The target is bacterial ribonuclease H.

Target sequence: MICYTDGACKGNPGPAGAGALVVLPDGSRLEGSLALGIATNNVGELAAIGLALDLLEEASVGPEAPVRVFSDSKYVRGVLAQGWKAKANGDLIRGLRTRLAARPGTRLEWVAGHTGLEGNERADALAGMGVAGIVVHRRLPALSGASASTGSVA

Starting minibinder sequence: QPSERFDRFRLFLSQFILRQLEEQFEELKNSGNGSEEDLKALEKLVEQQRRQVREAAREYERAQ

Backbone model:
């Protein structure tokens, strides 16, 4: 299973949002956005990871199930996978670390940007909706175009 | 429940962001380096975020 995540922020601090998309084995999808109000880009990136974990739980994805969660944030990589000291955002980071530790099948993976094109672009669009104050939370049926994001990432 | 957990995370995030804004406001106020306009702008953001926390809390309680 694949999750795409993105945080967005207009200014830093400024209007911030988070977006996440989960592609399930049957090709159906869960997607969401969060409207964060005035926050930082790093809070947006962290929130997107938490949103992806929420969507996995909603889909009843077990903790041992193999899941790849994509992020392009070096900050997220550092504080959630590389043991960087969390001088800021400590409560949010500790909560996310606990949730990730409870899911041994889930791996955070870092990409320079484009991994499956549509999945990455959709997470970016969802984060932008969050910046605009639009909260999204929905399940969608499989799409024929989803094969590019599924086939190229597996 | 999926909507309950979603609302719980939103509440947590709204509270987390409020604490950060309150800390920034107090630091700027106590430093003496902030202009009156900067203090008023940041105070307005804190009040806006307090309203967001109240709304998120109501949504979370309704989903119980």
């Amino acid at each position: 299973m694949i999750c795409y995540t993105d945080g967005a922020c207009k200014g830093n601090p400024g209007p911030a949002g988070a977006g996440a998309l989960v592609v399930l084995p049957d090709g159906s999808r869960l997607e969401g956005s969060l409207a964060l109000g005035i926050a930082t880009n790093n809070v947006g990136e962290l929130a997107a990871i938490g949103l992806a974990l929420d969507l996995l739980e909603e889909a009843s994805v077990g903790p041992e199930a193999p899941v790849r969660v994509f992020s392009d944030s070096k900050y997220v990589r550092g504080v959630l996978a590389q043991g960087w000291k969390a001088k800021a955002n400590g409560d949010l980071i500790r909560g996310l670390r606990t949730r990730l530790a409870a899911r041994p099948g889930t791996r955070l993976e870092w990409v320079a940007g484009h991994t499956g094109l549509e999945g990455n672009e959709r997470a970016d669009a969802l984060a932008g909706m969050g910046v605009a104050g639009i909260v999204v939370h929905r399940r969608l049926p499989a799409l024929s175009g989803a094969s590019a994001s599924t086939g190229s990432v597996a | 429940q999926p909507s309950e957990r979603f609302d719980r995370f939103r509440l947590f995030l709204s509270q987390f962001i409020l604490r950060q804004l309150e800390e920034q406001f107090e630091e700027l106020k106590n430093s003496g380096n902030g202009s009156e306009e900067d203090l008023k702008a940041l105070e307005k953001l804190v009040e806006q975020q307090r309203r967001q926390v109240r709304e998120a809390a109501r949504e979370y309680e309704r989903a119980q």

All structures and changes in binding described here are computed predictions, not measurements.

## Trial 1: Q20S

The template, meaning the best design so far, begins as the starting minibinder. Its Q20, in helix 1, hydrogen-bonds to target N89. Does Q20S at least match the template?

No, its predicted binding falls short. The variant has no reliable pose; serine is probably too short to reach N89.

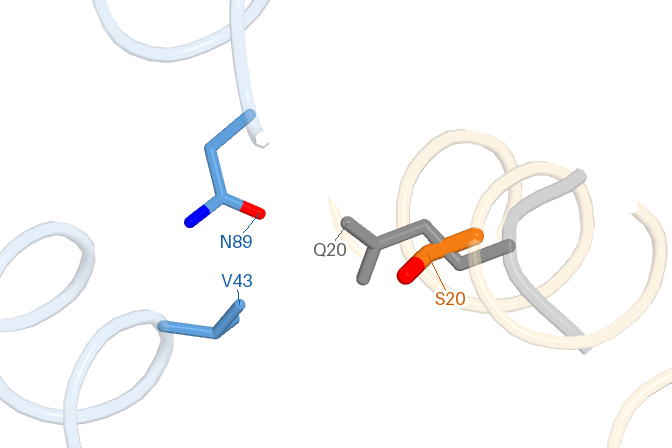
Q20S near target V43 and N89, with the old side chain gray, the new one orange and target residues blue. Each close-up shows one of several predicted models, with close polar atoms joined by dashes; a bond that most other predictions lack is treated as absent in the text.

## Trial 2: F9K

Binder F9, in helix 1, rests against target L34, A47, G50, D54 and L92. Is F9K favorable or unfavorable?

Strongly unfavorable, by prediction. No dependable complex emerges, possibly because lysine puts a charge in a mostly nonpolar site.

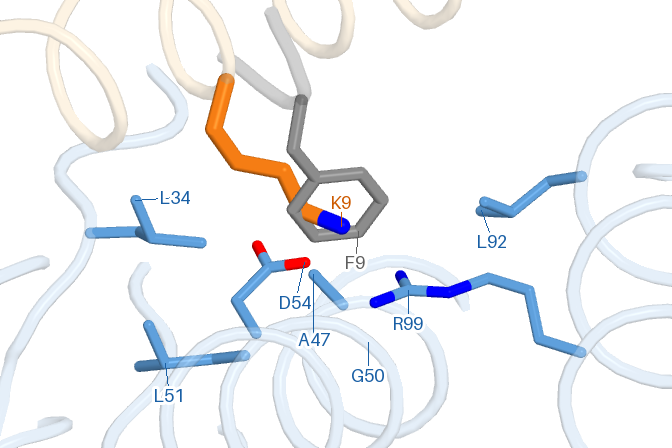
F9K among target L34, A47, G50, D54 and L92.

## Trial 3: R10M+F12Y+F16L

In helix 1, R10 touches target L34, F12 touches L92, and F16 meets V43, N89, D91 and L92. Does R10M+F12Y+F16L help or hurt?

Neither: predicted binding is similar, and the template stays. M10 covers target L34, A35 and V135, while binder L13 gains target L36 and binder Q49 hydrogen-bonds to the target backbone at L36 and I38. However, Y12 only grazes D91 and L92, L16 keeps just L92, and binder F9 loses A47. Gains and losses may cancel.

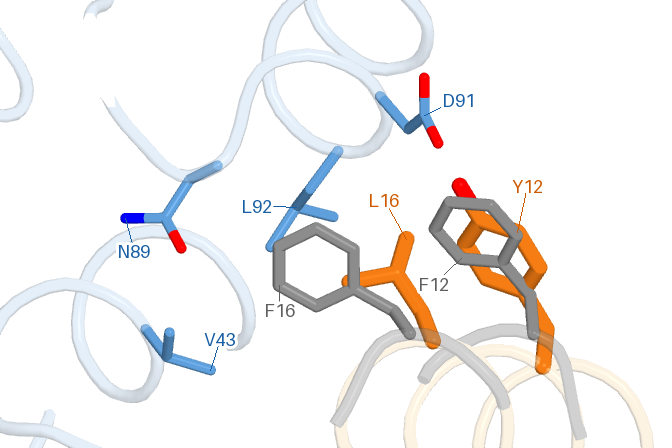
F16L and F12Y beside target V43, N89, D91 and L92.

## Trial 4: R5E

R5, in helix 1, contacts target D54 and forms a salt bridge with E57, close to the target's positive R99. Would R5E leave binding unaffected?

Yes, essentially, in the prediction. E5 still touches E57, and relief from R99's repulsion may offset the lost salt bridge.

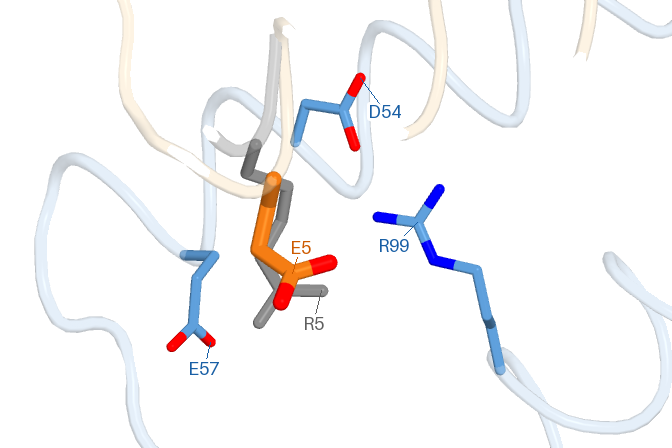
R5E beside target D54, E57 and R99.

## Trial 5: F9M

Binder F9 lays its ring against target G50 and its neighbors. Is the F9M variant at least as good as the template?

No, it is predicted to be far weaker. Its placement is uncertain, but since methionine is also nonpolar, hydrophobicity alone seems insufficient here.

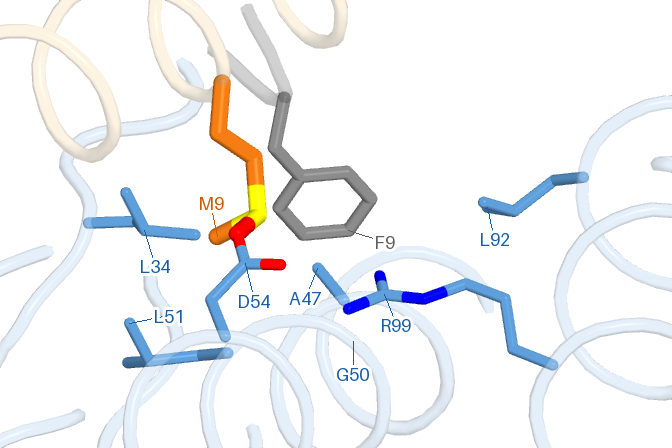
F9M among target L34, A47, G50 and L92.

## Trial 6: P2N+F9L+R19L

Binder P2, in a loop, has no steady contact, F9 sits against target G50, and R19 in helix 1 pairs with target D91. Is P2N+F9L+R19L favorable or unfavorable?

Very unfavorable for computed binding. No trustworthy pose results, and losing the ring, the salt bridge or both could be responsible.

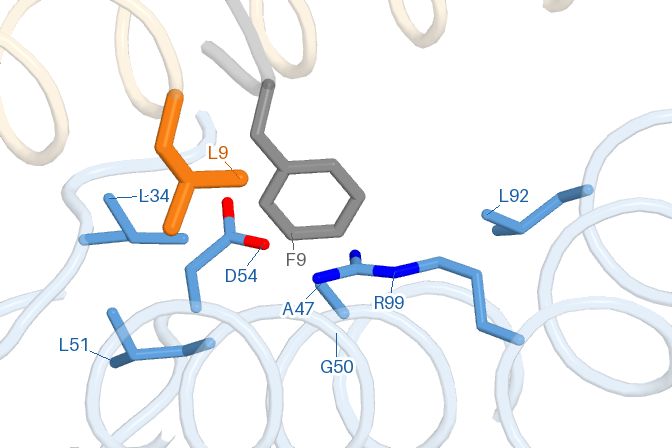
F9L near target L34, G50, D54 and L92.

## Trial 7: F9L

Binder F9 spans target L34, G50 and L92, among others. Does F9L alone help or hurt?

It hurts predicted binding greatly, again leaving no settled pose. This mutation is enough to account for the previous result, and suggests that a branched side chain cannot replace the flat ring.

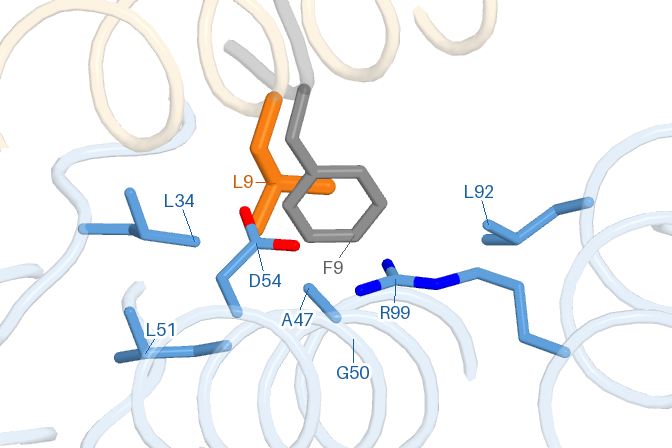
F9L among target L34, A47, G50 and L92.

## Trial 8: F9Y+R10M+L45F

Binder F9 occupies the site around target A47 and G50, R10 touches target L34, and L45 in helix 2 touches target I38. Is it true that F9Y+R10M+L45F leaves binding unaffected?

No, predicted binding rises sharply, and this variant becomes the template. Y9 lies against target L34, G50, L51 and D54 and hydrogen-bonds to the backbone of A47. M10 covers L34 and A35, and F45 spans P13 and I38. As in trial 3, binder L13 gains target L36, and Q49 gains its backbone bonds.

Tyrosine plausibly helps by keeping the ring while adding a hydrogen bond, but no mutation can be credited separately.

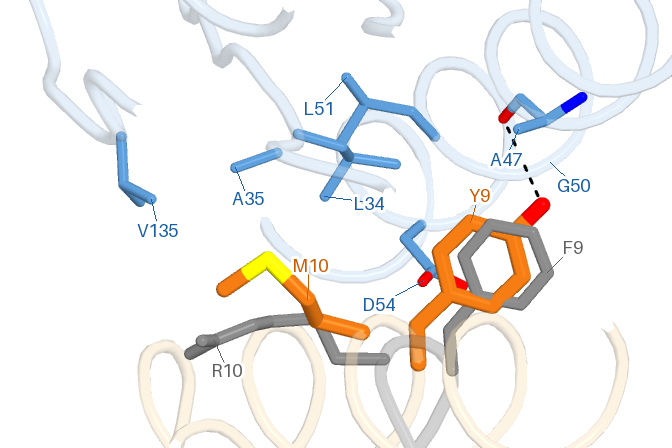
F9Y and R10M beside target L34, A35, A47, G50 and L51.

## Trial 9: F6Y+F45L+Q52T

F6, in helix 1, nestles among target L34, L51, V135 and H137. In helix 2, F45 covers target P13 and I38, while Q52 touches G37 and hydrogen-bonds to the backbone of A35. Does F6Y+F45L+Q52T measure up to the new template?

No, it falls far short in the prediction. Y6 hydrogen-bonds to target E58 and meets L55, but leaves L34 and V135. L45 keeps only I38, and T52 has no lasting contact. Binder Y9 also loses D54, and Q49 its bond to L36. The new polar contact apparently cannot repay these losses.

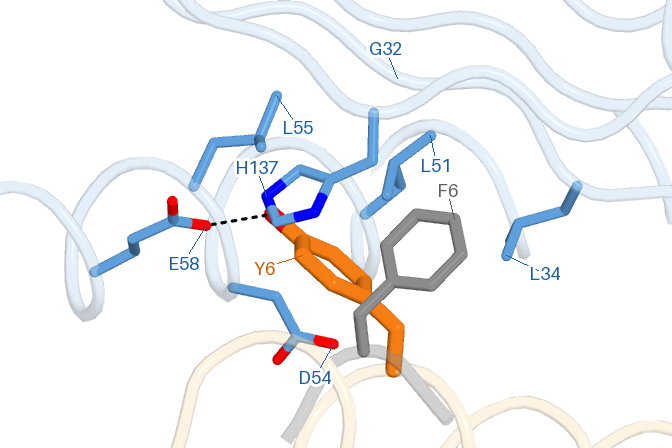
F6Y among target L34, L51, L55, E58 and H137.

## Trial 10: R5M+F6I+L21A

In helix 1, R5 pairs with target E57, F6 contacts L34, L51, V135 and H137, and L21 touches I38. Is R5M+F6I+L21A favorable or unfavorable?

Markedly unfavorable, as modelled. M5 touches D54 and E57 without a salt bridge, I6 retains only L51 and H137, and A21 loses I38. Binder Y9 and M10 gain some packing, but I17 leaves target L36, and Q49 and Q52 lose backbone bonds. The smaller side chains at 6 and 21 may loosen the whole fit.

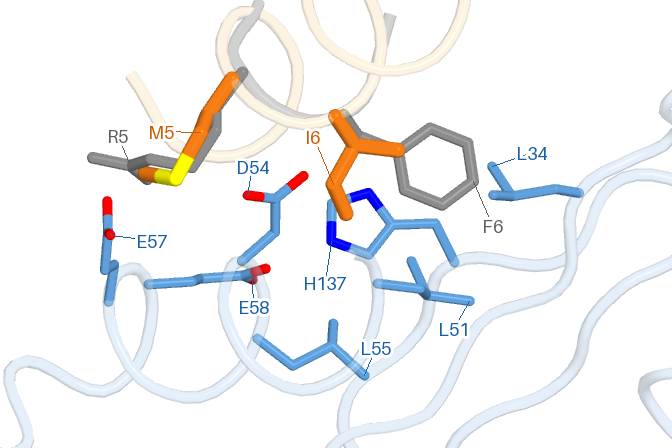
F6I and R5M near target L34, L51, D54, E57 and H137.

## Trial 11: F16M+I17W+Q52T

Binder F16 contacts target N89, D91 and L92, its neighbor I17 fits against L36, A39 and V43, and Q52 bonds to the backbone of A35. Does F16M+I17W+Q52T help or hurt?

It hurts badly, by prediction, and the variant cannot be placed reliably. Tryptophan may be too bulky at 17, though the other mutations could contribute.

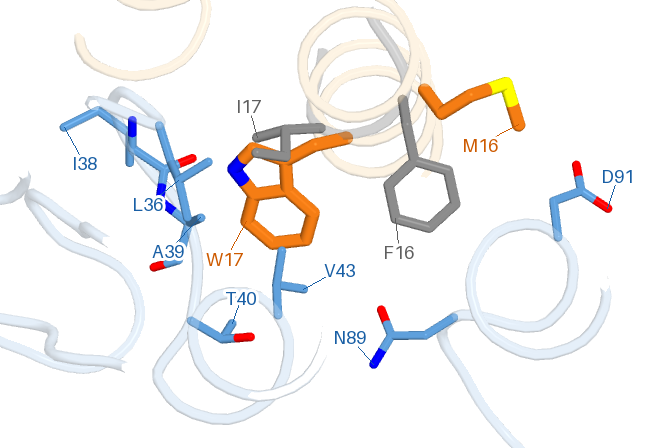
I17W and F16M laid onto the template's pose, near target L36, A39, V43 and N89.

## Trial 12: Y9N+L13Y+Q49Y

Binder Y9 hydrogen-bonds to the target backbone at A47, as Q49 in helix 2 does at L36 and I38. L13, in helix 1, contacts target L36, A47 and L92. Would Y9N+L13Y+Q49Y leave binding unchanged?

No, computed binding drops steeply, with no credible pose. Losing the ring at 9, crowding at 13 and removing the amide at 49 are all possible causes.

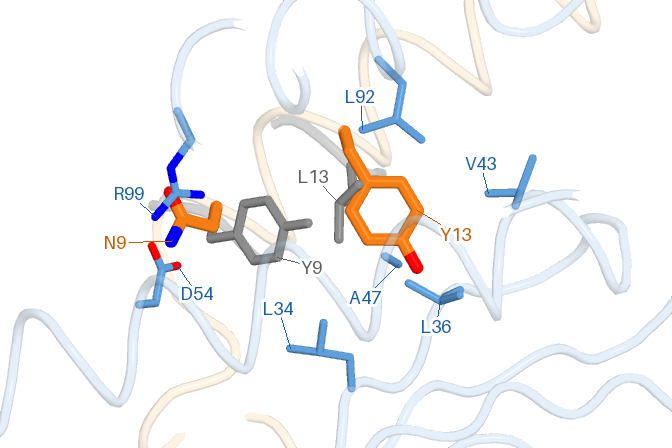
Y9N and L13Y laid onto the template's pose, near target L34, L36, A47 and L92.

## Trial 13: Q52H

Binder Q52 lies along a target strand, touching G37 and hydrogen-bonding to the backbone of A35. Does Q52H clear the bar set by the template?

Yes, it is predicted to surpass it, and becomes the template. H52 keeps the hydrogen bond and rests against A35, L36 and G37. Its ring probably adds packing while preserving glutamine's polar role.

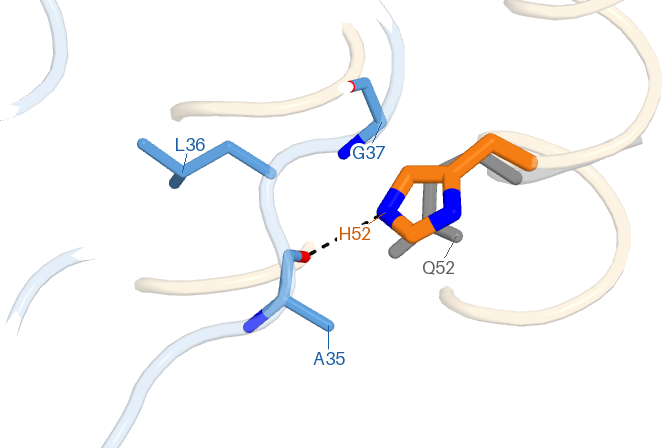
Q52H beside target A35, L36 and G37.

## Trial 14: L13Y+I17L+Q49F

Binder L13 and I17 cover the nonpolar patch around target L36, and Q49 bonds to the backbone of L36 and I38. Is L13Y+I17L+Q49F favorable or unfavorable?

Highly unfavorable in the prediction, with the pose unresolved. Phenylalanine cannot make glutamine's hydrogen bonds, and the new shapes at 13 and 17 may fit poorly.

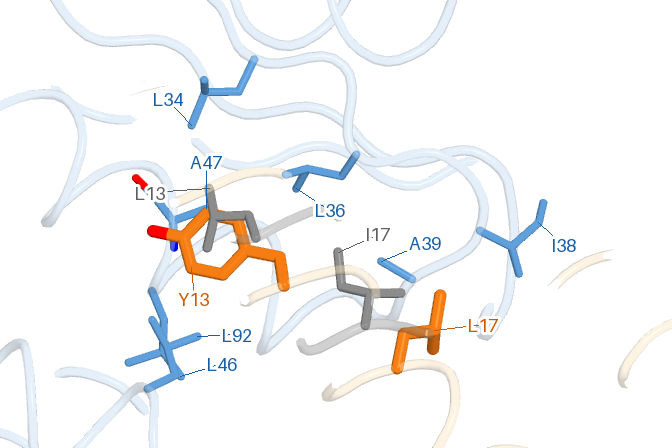
L13Y and I17L near target L36, A39, A47 and L92.

## Trial 15: F45M

Binder F45 leans on target P13 and I38. Does F45M help or hurt?

Neither, as computed, so F45 stays. M45 reaches the same residues, suggesting that this patch does not require a ring.

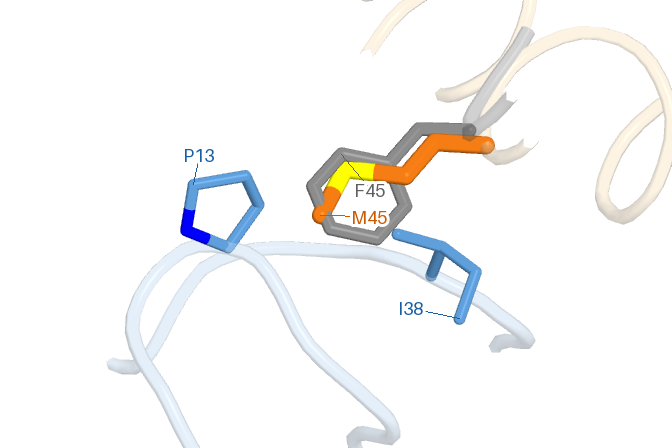
F45M beside target P13 and I38.

## Trial 16: S3E+N30A+Q48L

Binder S3, in a loop, grazes target H137, N30 in helix 1 has no steady contact, and Q48 in helix 2 brushes target I38. Is it true that S3E+N30A+Q48L leaves binding unaffected?

Yes, predicted binding hardly moves, and the template stays. E3 hydrogen-bonds to H137 and L48 settles against I38, while binder Y9 loses target D54. The added contacts may be too peripheral to matter.

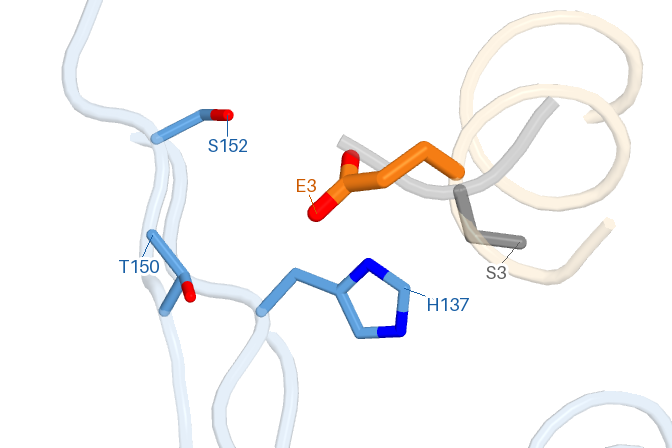
S3E near target H137, T150 and S152.

## Trial 17: P2A+Q48L+R54E

Binder P2 and R54, the latter in helix 2, lack stable target contacts, and Q48 only skims target I38. Is P2A+Q48L+R54E at least as good as the template?

Yes, it roughly matches it in predicted binding, without replacing it. A2 meets target E58, L48 contacts I38, and E54 remains free of the target. These positions appear tolerant.

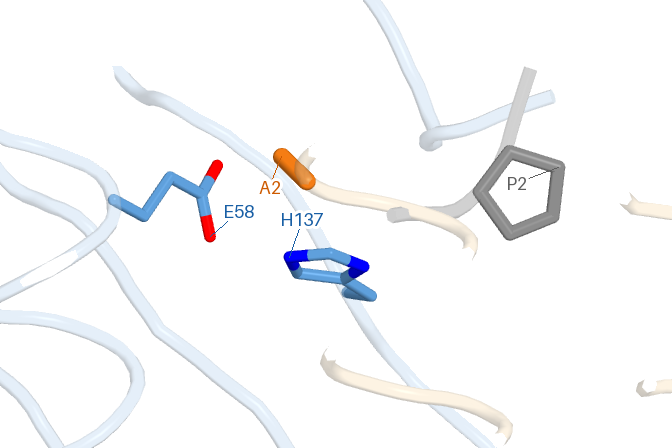
P2A near target E58 and H137, with the template laid onto the variant's pose.

## Trial 18: Q49V

Binder Q49 hydrogen-bonds to the target backbone at L36 and I38. Is Q49V favorable or unfavorable?

Severely unfavorable for predicted binding, and no convincing pose remains. Valine is short and lacks an amide, so losing those bonds is the likely cause.

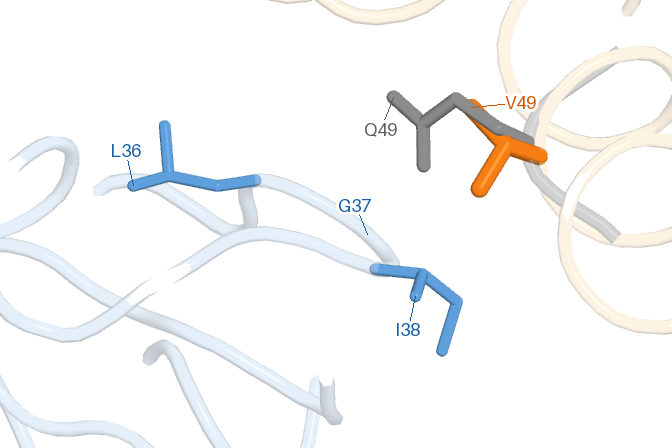
Q49V laid onto the template's pose, beside target L36, G37 and I38.

## Trial 19: S3E+F16L+F45N

Binder S3 brushes target H137, F16 contacts N89, D91 and L92, and F45 covers P13 and I38. Does S3E+F16L+F45N help or hurt?

Neither, by prediction, and the template stays. E3 hydrogen-bonds to H137, L16 keeps only L92, and N45 only I38. Either the rings contribute little or the new bond compensates.

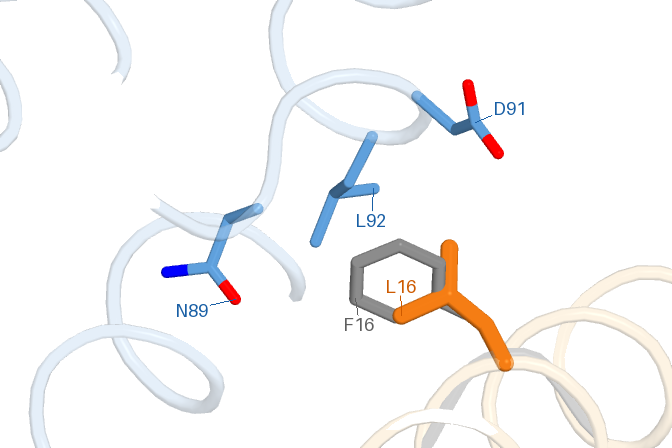
F16L beside target N89, D91 and L92.

## The resulting design

The best design comes from trial 13 and carries F9Y+R10M+L45F+Q52H. It is predicted to bind far better than the start, with a confidently modelled interface.

Final sequence: QPSERFDRYMLFLSQFILRQLEEQFEELKNSGNGSEEDLKALEKFVEQQRRHVREAAREYERAQ

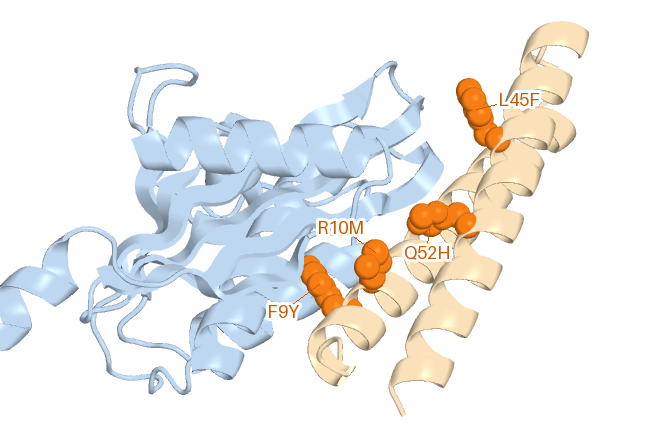
The final complex, with the target pale blue, the binder pale orange and side chains that differ from the start as orange spheres.

## What this target wants

On binder helix 1, the predictions favor an aromatic ring at 9, where tyrosine can also bond to the backbone of target A47. Lysine, methionine and leucine are to be avoided there. Glutamine is favored over serine at 20. The best design also keeps nonpolar F6, L13, I17 and L21. Variants altering them fare much worse, although always with other mutations present.

On helix 2, the predictions favor side chains that hydrogen-bond to the target strand from A35 to I38: glutamine at 49, where valine is costly, and histidine at 52. Binder positions 5, 16 and 45 tolerate some change, while extra contacts from 2, 3 and 48 bring no clear predicted gain.